Reading an antibody interface with a bacterial cold shock domain

The starting design is an antibody Fv whose heavy and light chains both rest against the target, a bacterial cold shock domain-containing protein.

Target sequence: MARGTIKWFNGDKGYGFIQAENGGRDIFVHRTAVEGLGFNEVLREGELVEYTLRQTPKGPQAVDVERLQDQLL

Starting design: VH: EVQLVESGGGLVQPGGSLRLSCAASGFTFSDYTMHWVRQAPGKGLEWVASILVIFDITSYADSVKGRFTISADTSKNTAYLQMNSLRAEDTAVYYCARDQASIDSEDEDLNGLDYWGQGTLVTVSS VL: DIQMTQSPSSLSASVGDRVTITCRASQSIDNNLAWYQQKPGKAPKLLIYSASSLQSGVPSRFSGSRSGTDFTLTISSLQPEDFATYYCQQDRGFIPILTFGQGTKVEIK

The predicted pose of the binder on its target:
């Protein structure tokens, strides 16, 4: 499991990129990889996510993406 | 085996429209990026548009943005190029081609267009 | 956008000659470069992918190499069937953008 923040996400096209917490190449994310993301929901720039990294010939891809919401204290 | 068959070319007047088709067979179409590449008479290869089918990620050369639209129909294993507002400089043989790198090819450093159709001629002339 | 500068534009050679064609990328593209052969009236044929990997069915007289952003296609001993136009091409990423070099025509001397 890795962590990062949403660099940008295009809600109309359903994809974007994650800036990894530890640096490196930007990581591709498609809405279908995000658990519980509704049809009209988007990932917001700066939103913290946790994900599984998958290396592909097109570059790194996030799968099993989980949005890290504000914690209840 | 892998086959790509273009169709839809022809003679059209400036300002007209055509729709090209690229029927694919022999592979899991949705896993691949498909490309349209054109070649004007006596000229080199020019990339036109691409679609990474499963994610519907499209891209266009600057010379065709706003006029051409690439799409894919996974139920028919077919990529399309809708060409609007055609100009004389769009006259070319149009090829469709498959990117060798599928979305599922984790372990290999693949690139290049390994299969091409035979092309379809588009002529834009008065 | 990445520019691919291919040289020479044309060359004349004899059967048996060693032929070298180069492409330079305007910025780093790692090994994401392919080489194609095209004969008149035919679709291009992939020869080399990933800068140096030989495509299946391509004769071993074809080879590719990389030095930084400079890429080379070599034909070690030119054959009659190798008279054609050669193109380099780069592409990269989940948002596909492709650039071809302008081509090198290899002619009979």
């Amino acid at each position: 499991m890795a962590r990062g923040t949403i660099k940008w996400f295009n809600g109309d096209k359903g994809y974007g990129f994650i800036q990894a917490e530890n640096g490196g190449r930007d990581i591709f994310v498609h809405r279908t990889a995000v658990e519980g993301l509704g049809f009209n929901e988007v990932l917001r720039e700066g939103e913290l996510v946790e994900y599984t990294l998958r290396q592909t010939p097109k570059g790194p891809q996030a799968v099993d993406v989980e949005r890290l919401q504000d914690q209840l204290l | 085996e892998v086959q790509l068959v273009e169709s839809g070319g022809g003679l059209v007047q400036p300002g007209g429209s055509l729709r090209l088709s690229c029927a694919a067979s022999g592979f899991t179409f949705s896993d691949y990026t498909m490309h349209w590449v054109r070649q004007a008479p006596g000229k080199g290869l020019e990339w036109v548009a691409s679609i990474l089918v499963i994610f519907d990620i499209t891209s266009y050369a600057d010379s065709v943005k706003g006029r051409f639209t690439i799409s894919a129909d996974t139920s028919k294993n077919t990529a399309y190029l809708q060409m609007n507002s055609l100009r004389a400089e769009d006259t070319a043989v149009y090829y469709c081609a498959r990117d060798q790198a599928s979305i599922d090819s984790e372990d290999e450093d693949l690139n290049g267009l390994d299969y091409w159709g035979q092309g379809t001629l588009v002529t834009v002339s008065s | 956008d990445i520019q691919m500068t291919q040289s020479p534009s044309s060359l004349s050679a004899s059967v048996g000659d060693r032929v070298t064609i180069t492409c330079r990328a305007s910025q780093s593209i790692d090994n994401n470069l392919a080489w194609y052969q095209q004969k008149p009236g035919k679709a291009p044929k992939l020869l080399i992918y990933s800068a140096s990997s030989l495509q299946s069915g391509v004769p071993s007289r074809f080879s590719g190499s990389r030095s930084g952003t400079d890429f080379t296609l070599t034909i070690s001993s030119l054959q009659p069937e190798d008279f054609a136009t050669y193109y380099c091409q780069q592409d990269r990423g989940f948002i596909p953008i492709l650039t071809f070099g302008q081509g090198t025509k290899v002619e009979i001397k």

Residues are numbered sequentially along each chain, not by an antibody convention. In CDR-H2, heavy F55 lies against target F28 and H30, and heavy I57 against target Y15 and F28. CDR-H3 follows target R54 to K58, with heavy D99 forming a salt bridge to K58, and heavy D104 and E106 to R54. In CDR-L3, light F94 nestles among target F28, T56, K58, G59 and Q61, while light I95 meets target Y15.

All structures and changes in binding here come from computation, not experiment. Each variant is compared with its parent, the best design so far.

Problem: Is the interaction with the target likely to be reinforced by heavy E106D?

Solution: Yes, likely reinforced. The shorter acid in CDR-H3 gives up its salt bridge to target R54 and finds no lasting partner, while heavy A101 gains contact with target K58. That exchange does not clearly explain the improvement. This variant becomes the parent.

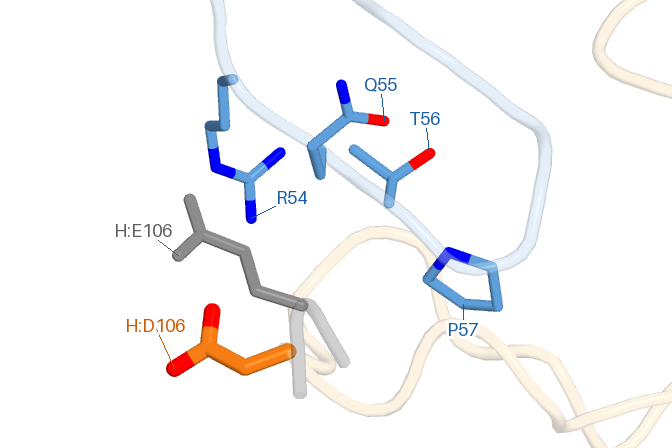
Heavy E106D near target R54 to P57, with the old side chain gray, the new one orange and target residues blue. In every panel, a dashed line is a polar contact in that particular model; the discussion ignores those that don't recur across predictions.

Problem: Would heavy D107Y, heavy E108Y and light G93E likely compromise the binder's hold?

Solution: Yes, likely severely. Heavy Y107 only grazes the target, much as the aspartate does, and heavy Y108 keeps the existing contact with target Q55. Light E93 gains a salt bridge to target R25, but heavy A101 loses target K58. No single mutation can be blamed, and the parent stays.

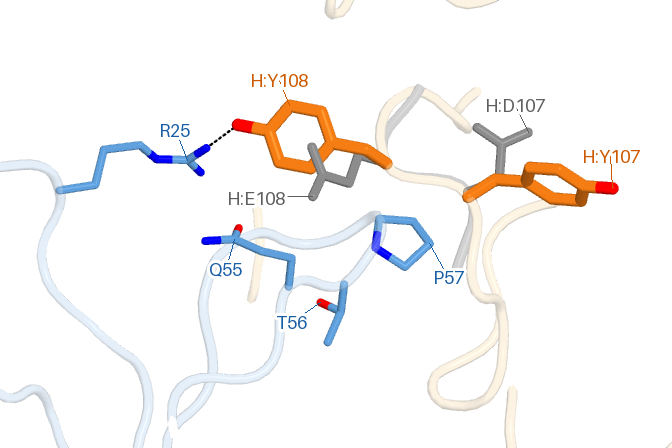
Heavy D107Y and E108Y with target R25, Q55, T56 and P57.

Problem: Categorise heavy I57T, heavy S105E and light F94L together: affinity-enhancing, affinity-reducing, or affinity-neutral.

Solution: Predicted to be strongly affinity-reducing. In the parent, heavy I57 and light F94 both touch target F28, and heavy S105 touches target P57. The variant cannot be placed reliably, so its contacts are unknown. Shrinking two hydrophobic side chains may leave the target's aromatic surface poorly covered.

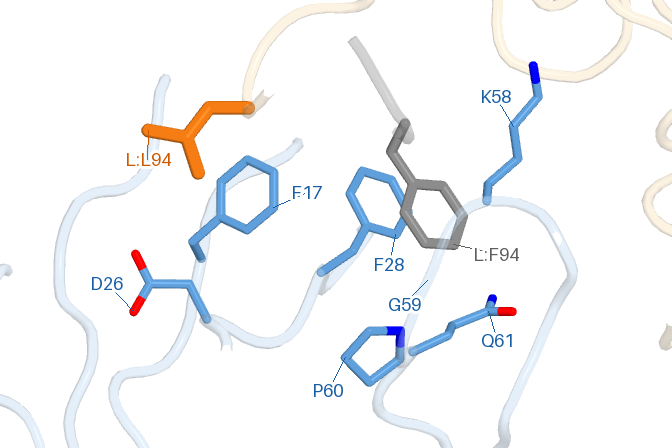
Light F94L, overlaid on the parent's pose, with target F28, K58, G59 and Q61.

Problem: Is light I95L likely to reinforce the interaction?

Solution: No, it is likely to undermine it badly. In this parent, light I95 lies against target W8 and F17. Leucine keeps both and adds target Y15, while heavy A101 loses target K58. The contacts hardly explain so large a loss; perhaps this loop position prefers a side chain that branches next to the backbone.

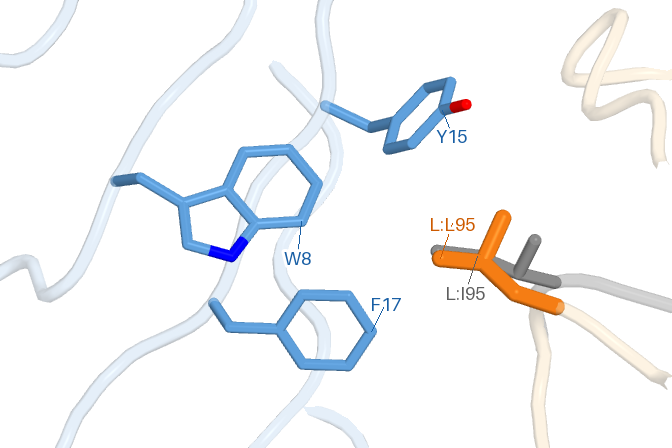
Light I95L with target W8, Y15 and F17.

Problem: Would light F94Y likely compromise the hold on the target?

Solution: Yes, probably by a wide margin. The ring still meets target F28, K58 and G59, but hydrogen bonds replace its packing with target T56 and Q61, and heavy A101 again loses target K58. Burying a hydroxyl in this snug site may cost more than those bonds return.

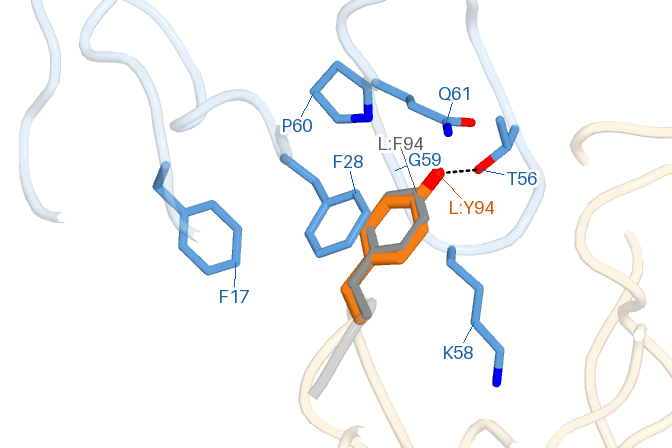
Light F94Y among target F28, T56, K58, G59 and Q61.

Problem: Is the combination of heavy T33S, heavy F55N and light G93D affinity-enhancing, affinity-reducing, or affinity-neutral?

Solution: Sharply affinity-reducing, by prediction. Heavy T33 and light G93 only skim the target in the parent, whereas heavy F55 covers target F28 and H30. Losing that ring is a plausible cause, but three mutations arrive together and no dependable pose emerges.

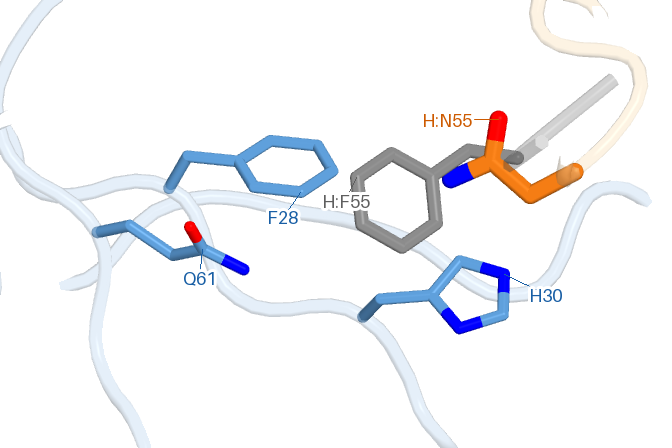
Heavy F55N, overlaid on the parent's pose, with target F28, H30 and Q61.

Problem: Is the interaction likely to be reinforced by heavy I57F?

Solution: No, likely greatly undermined. Isoleucine fits against target Y15 and F28, while the phenylalanine variant has no trustworthy placement. An aromatic patch need not welcome another ring, and this one may be too bulky for the space.

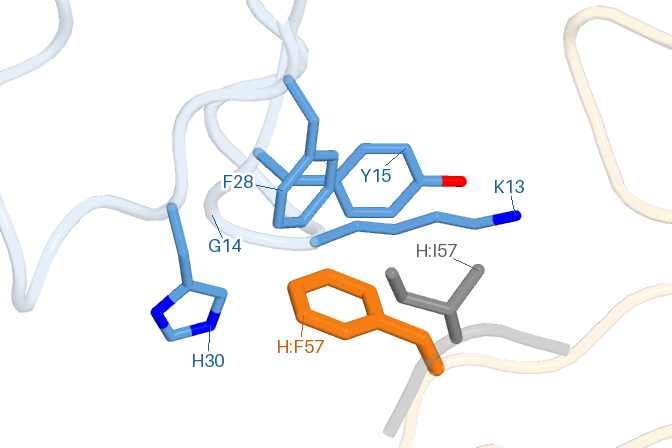
Heavy I57F, overlaid on the parent's pose, with target Y15, F28 and H30.

Problem: Would heavy F55Y, heavy I103L and light I95V likely compromise the hold?

Solution: Unlikely; the hold would probably tighten. Heavy Y55 retains target F28 and H30 and adds a hydrogen bond to target Q61. Heavy L103 keeps the backbone hydrogen bond to target R54 and now reaches target K58. Light V95, branched like isoleucine, trades target W8 and F17 for Y15. Any of these may help, and all three pass into the new parent.

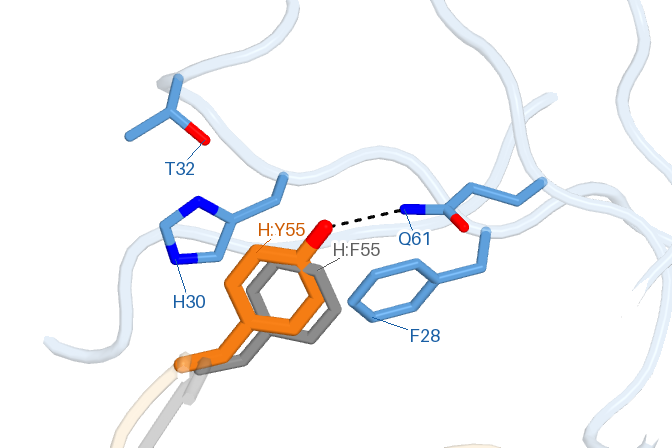
Heavy F55Y with target F28, H30, T32 and Q61.

Problem: Categorise heavy Y55F, heavy L103I and light D91E by their joint effect on affinity.

Solution: Affinity-reducing, as modelled. The two reversions remove the hydrogen bond to target Q61 and leucine's contact with target K58, which heavy A101 also loses. Light E91 forms a salt bridge to that lysine where aspartate has no stable partner, but this apparently does not compensate. The parent stays.

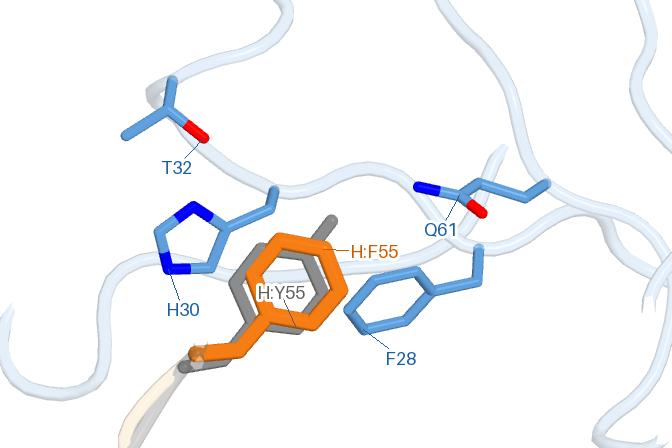
Heavy Y55F with target F28, H30, T32 and Q61.

Problem: Is light S53K likely to reinforce the interaction?

Solution: No, it is likely left as is. Neither serine nor lysine at this CDR-L2 position engages the target consistently, so the added charge presumably has little to act on. Serine is retained.

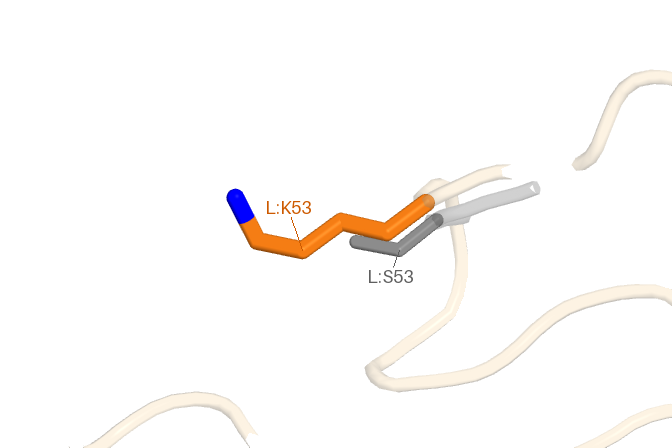
Light S53K, with no target residue near enough to draw.

Problem: Would heavy Y55N likely compromise the hold?

Solution: Yes, likely drastically. Tyrosine lies against target F28 and H30 and bonds to target Q61; with asparagine, the complex cannot be modelled with confidence. Asparagine can also form hydrogen bonds, so this lone mutation suggests that the broad ring matters.

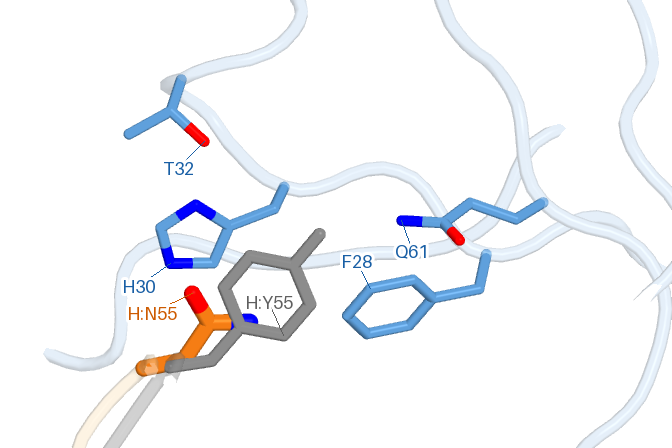
Heavy Y55N, overlaid on the parent's pose, with target F28, H30 and Q61.

Problem: Categorise heavy L103A: affinity-enhancing, affinity-reducing, or affinity-neutral.

Solution: Expected to be affinity-reducing. The backbone hydrogen bond to target R54 survives, but the contact with target K58 goes. Alanine is probably too short to reach that lysine, and a new salt bridge from heavy D106 to target R54 does not make up the difference. Leucine stays.

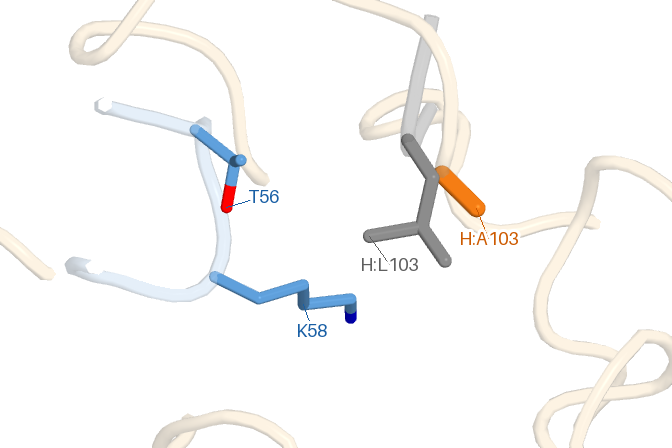
Heavy L103A with target T56 and K58.

Problem: Is the interaction likely to be reinforced by heavy A101G?

Solution: Yes, likely reinforced. Alanine presses on target P57 and K58, whereas glycine merely brushes them, so contacts alone do not explain the gain. Removing the methyl group may ease crowding or free CDR-H3 to take a better shape. This variant becomes the parent.

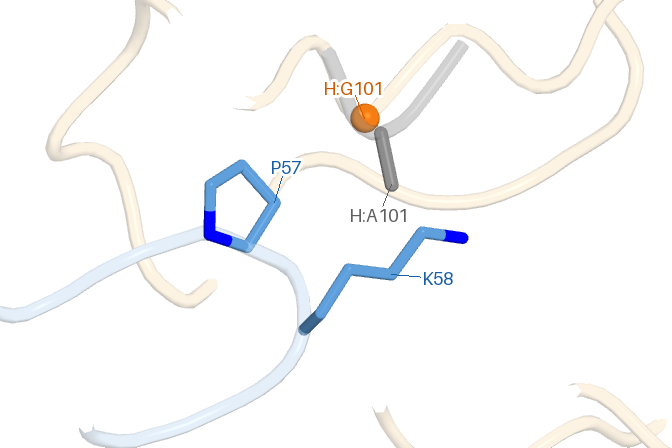
Heavy A101G with target P57 and K58.

Problem: Would heavy T33S likely compromise the hold?

Solution: Unlikely; the hold probably stays about the same. In CDR-H1, threonine scarcely reaches target K58, while serine hydrogen-bonds to it. That bond may simply replace one with water. The mutation is not carried forward.

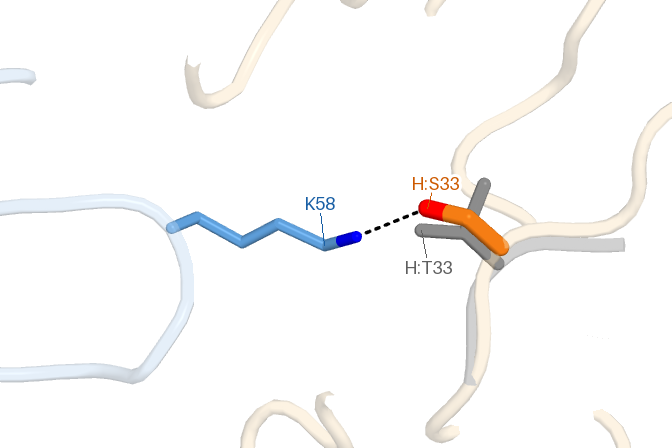
Heavy T33S with target K58.

Problem: Taken together, are heavy Y55F, heavy G101A and light G93D affinity-enhancing, affinity-reducing, or affinity-neutral?

Solution: Computed to be strongly affinity-reducing. Heavy F55 lacks the hydrogen bond to target Q61, heavy A101 presses on target P57 and K58 again, and light D93 forms a salt bridge to target R25 where glycine only skims target K58. Undoing the helpful heavy-chain glycine probably contributes, though the effects cannot be separated. The parent stays.

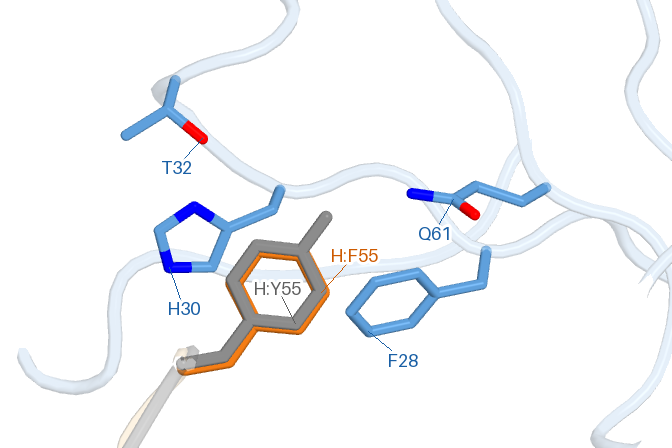
Heavy Y55F beside target F28, H30, T32 and Q61.

The best design overall carries heavy F55Y, A101G, I103L and E106D with light I95V. It is predicted to bind far better than the start, and its modelled interface is moderately confident.

Final design: VH: EVQLVESGGGLVQPGGSLRLSCAASGFTFSDYTMHWVRQAPGKGLEWVASILVIYDITSYADSVKGRFTISADTSKNTAYLQMNSLRAEDTAVYYCARDQGSLDSDDEDLNGLDYWGQGTLVTVSS VL: DIQMTQSPSSLSASVGDRVTITCRASQSIDNNLAWYQQKPGKAPKLLIYSASSLQSGVPSRFSGSRSGTDFTLTISSLQPEDFATYYCQQDRGFVPILTFGQGTKVEIK

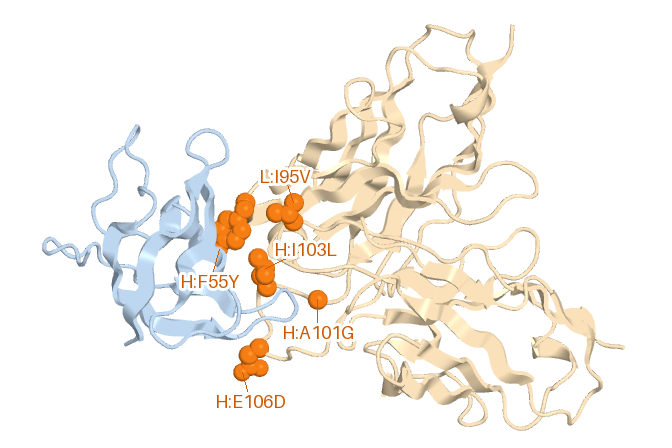
The whole final complex, with the target pale blue, the binder pale orange and side chains that differ from the start as orange spheres.

What, then, does this target want? The predictions favor closely fitted hydrophobic cover for target Y15, F28 and H30. That means an aromatic ring at heavy 55, isoleucine at heavy 57, phenylalanine at light 94, and valine or isoleucine at light 95. Tyrosine at heavy 55 also reaches target Q61, although its advantage over phenylalanine is never tested alone.

Along target R54 to K58, the predictions favor glycine at heavy 101, leucine over alanine at heavy 103, and aspartate over glutamate at heavy 106. The best design also pairs heavy D99 with target K58, rests heavy S105 and L110 on target P57, and sets heavy E108 against target Q55.

They argue against removing the ring at heavy 55, adding one at heavy 57, adding a hydroxyl at light 94, or placing leucine at light 95. Acids at light 93 appear only in much poorer combinations. Extra salt bridges and hydrogen bonds do not reliably improve predicted binding here, and side-chain shape appears to matter more.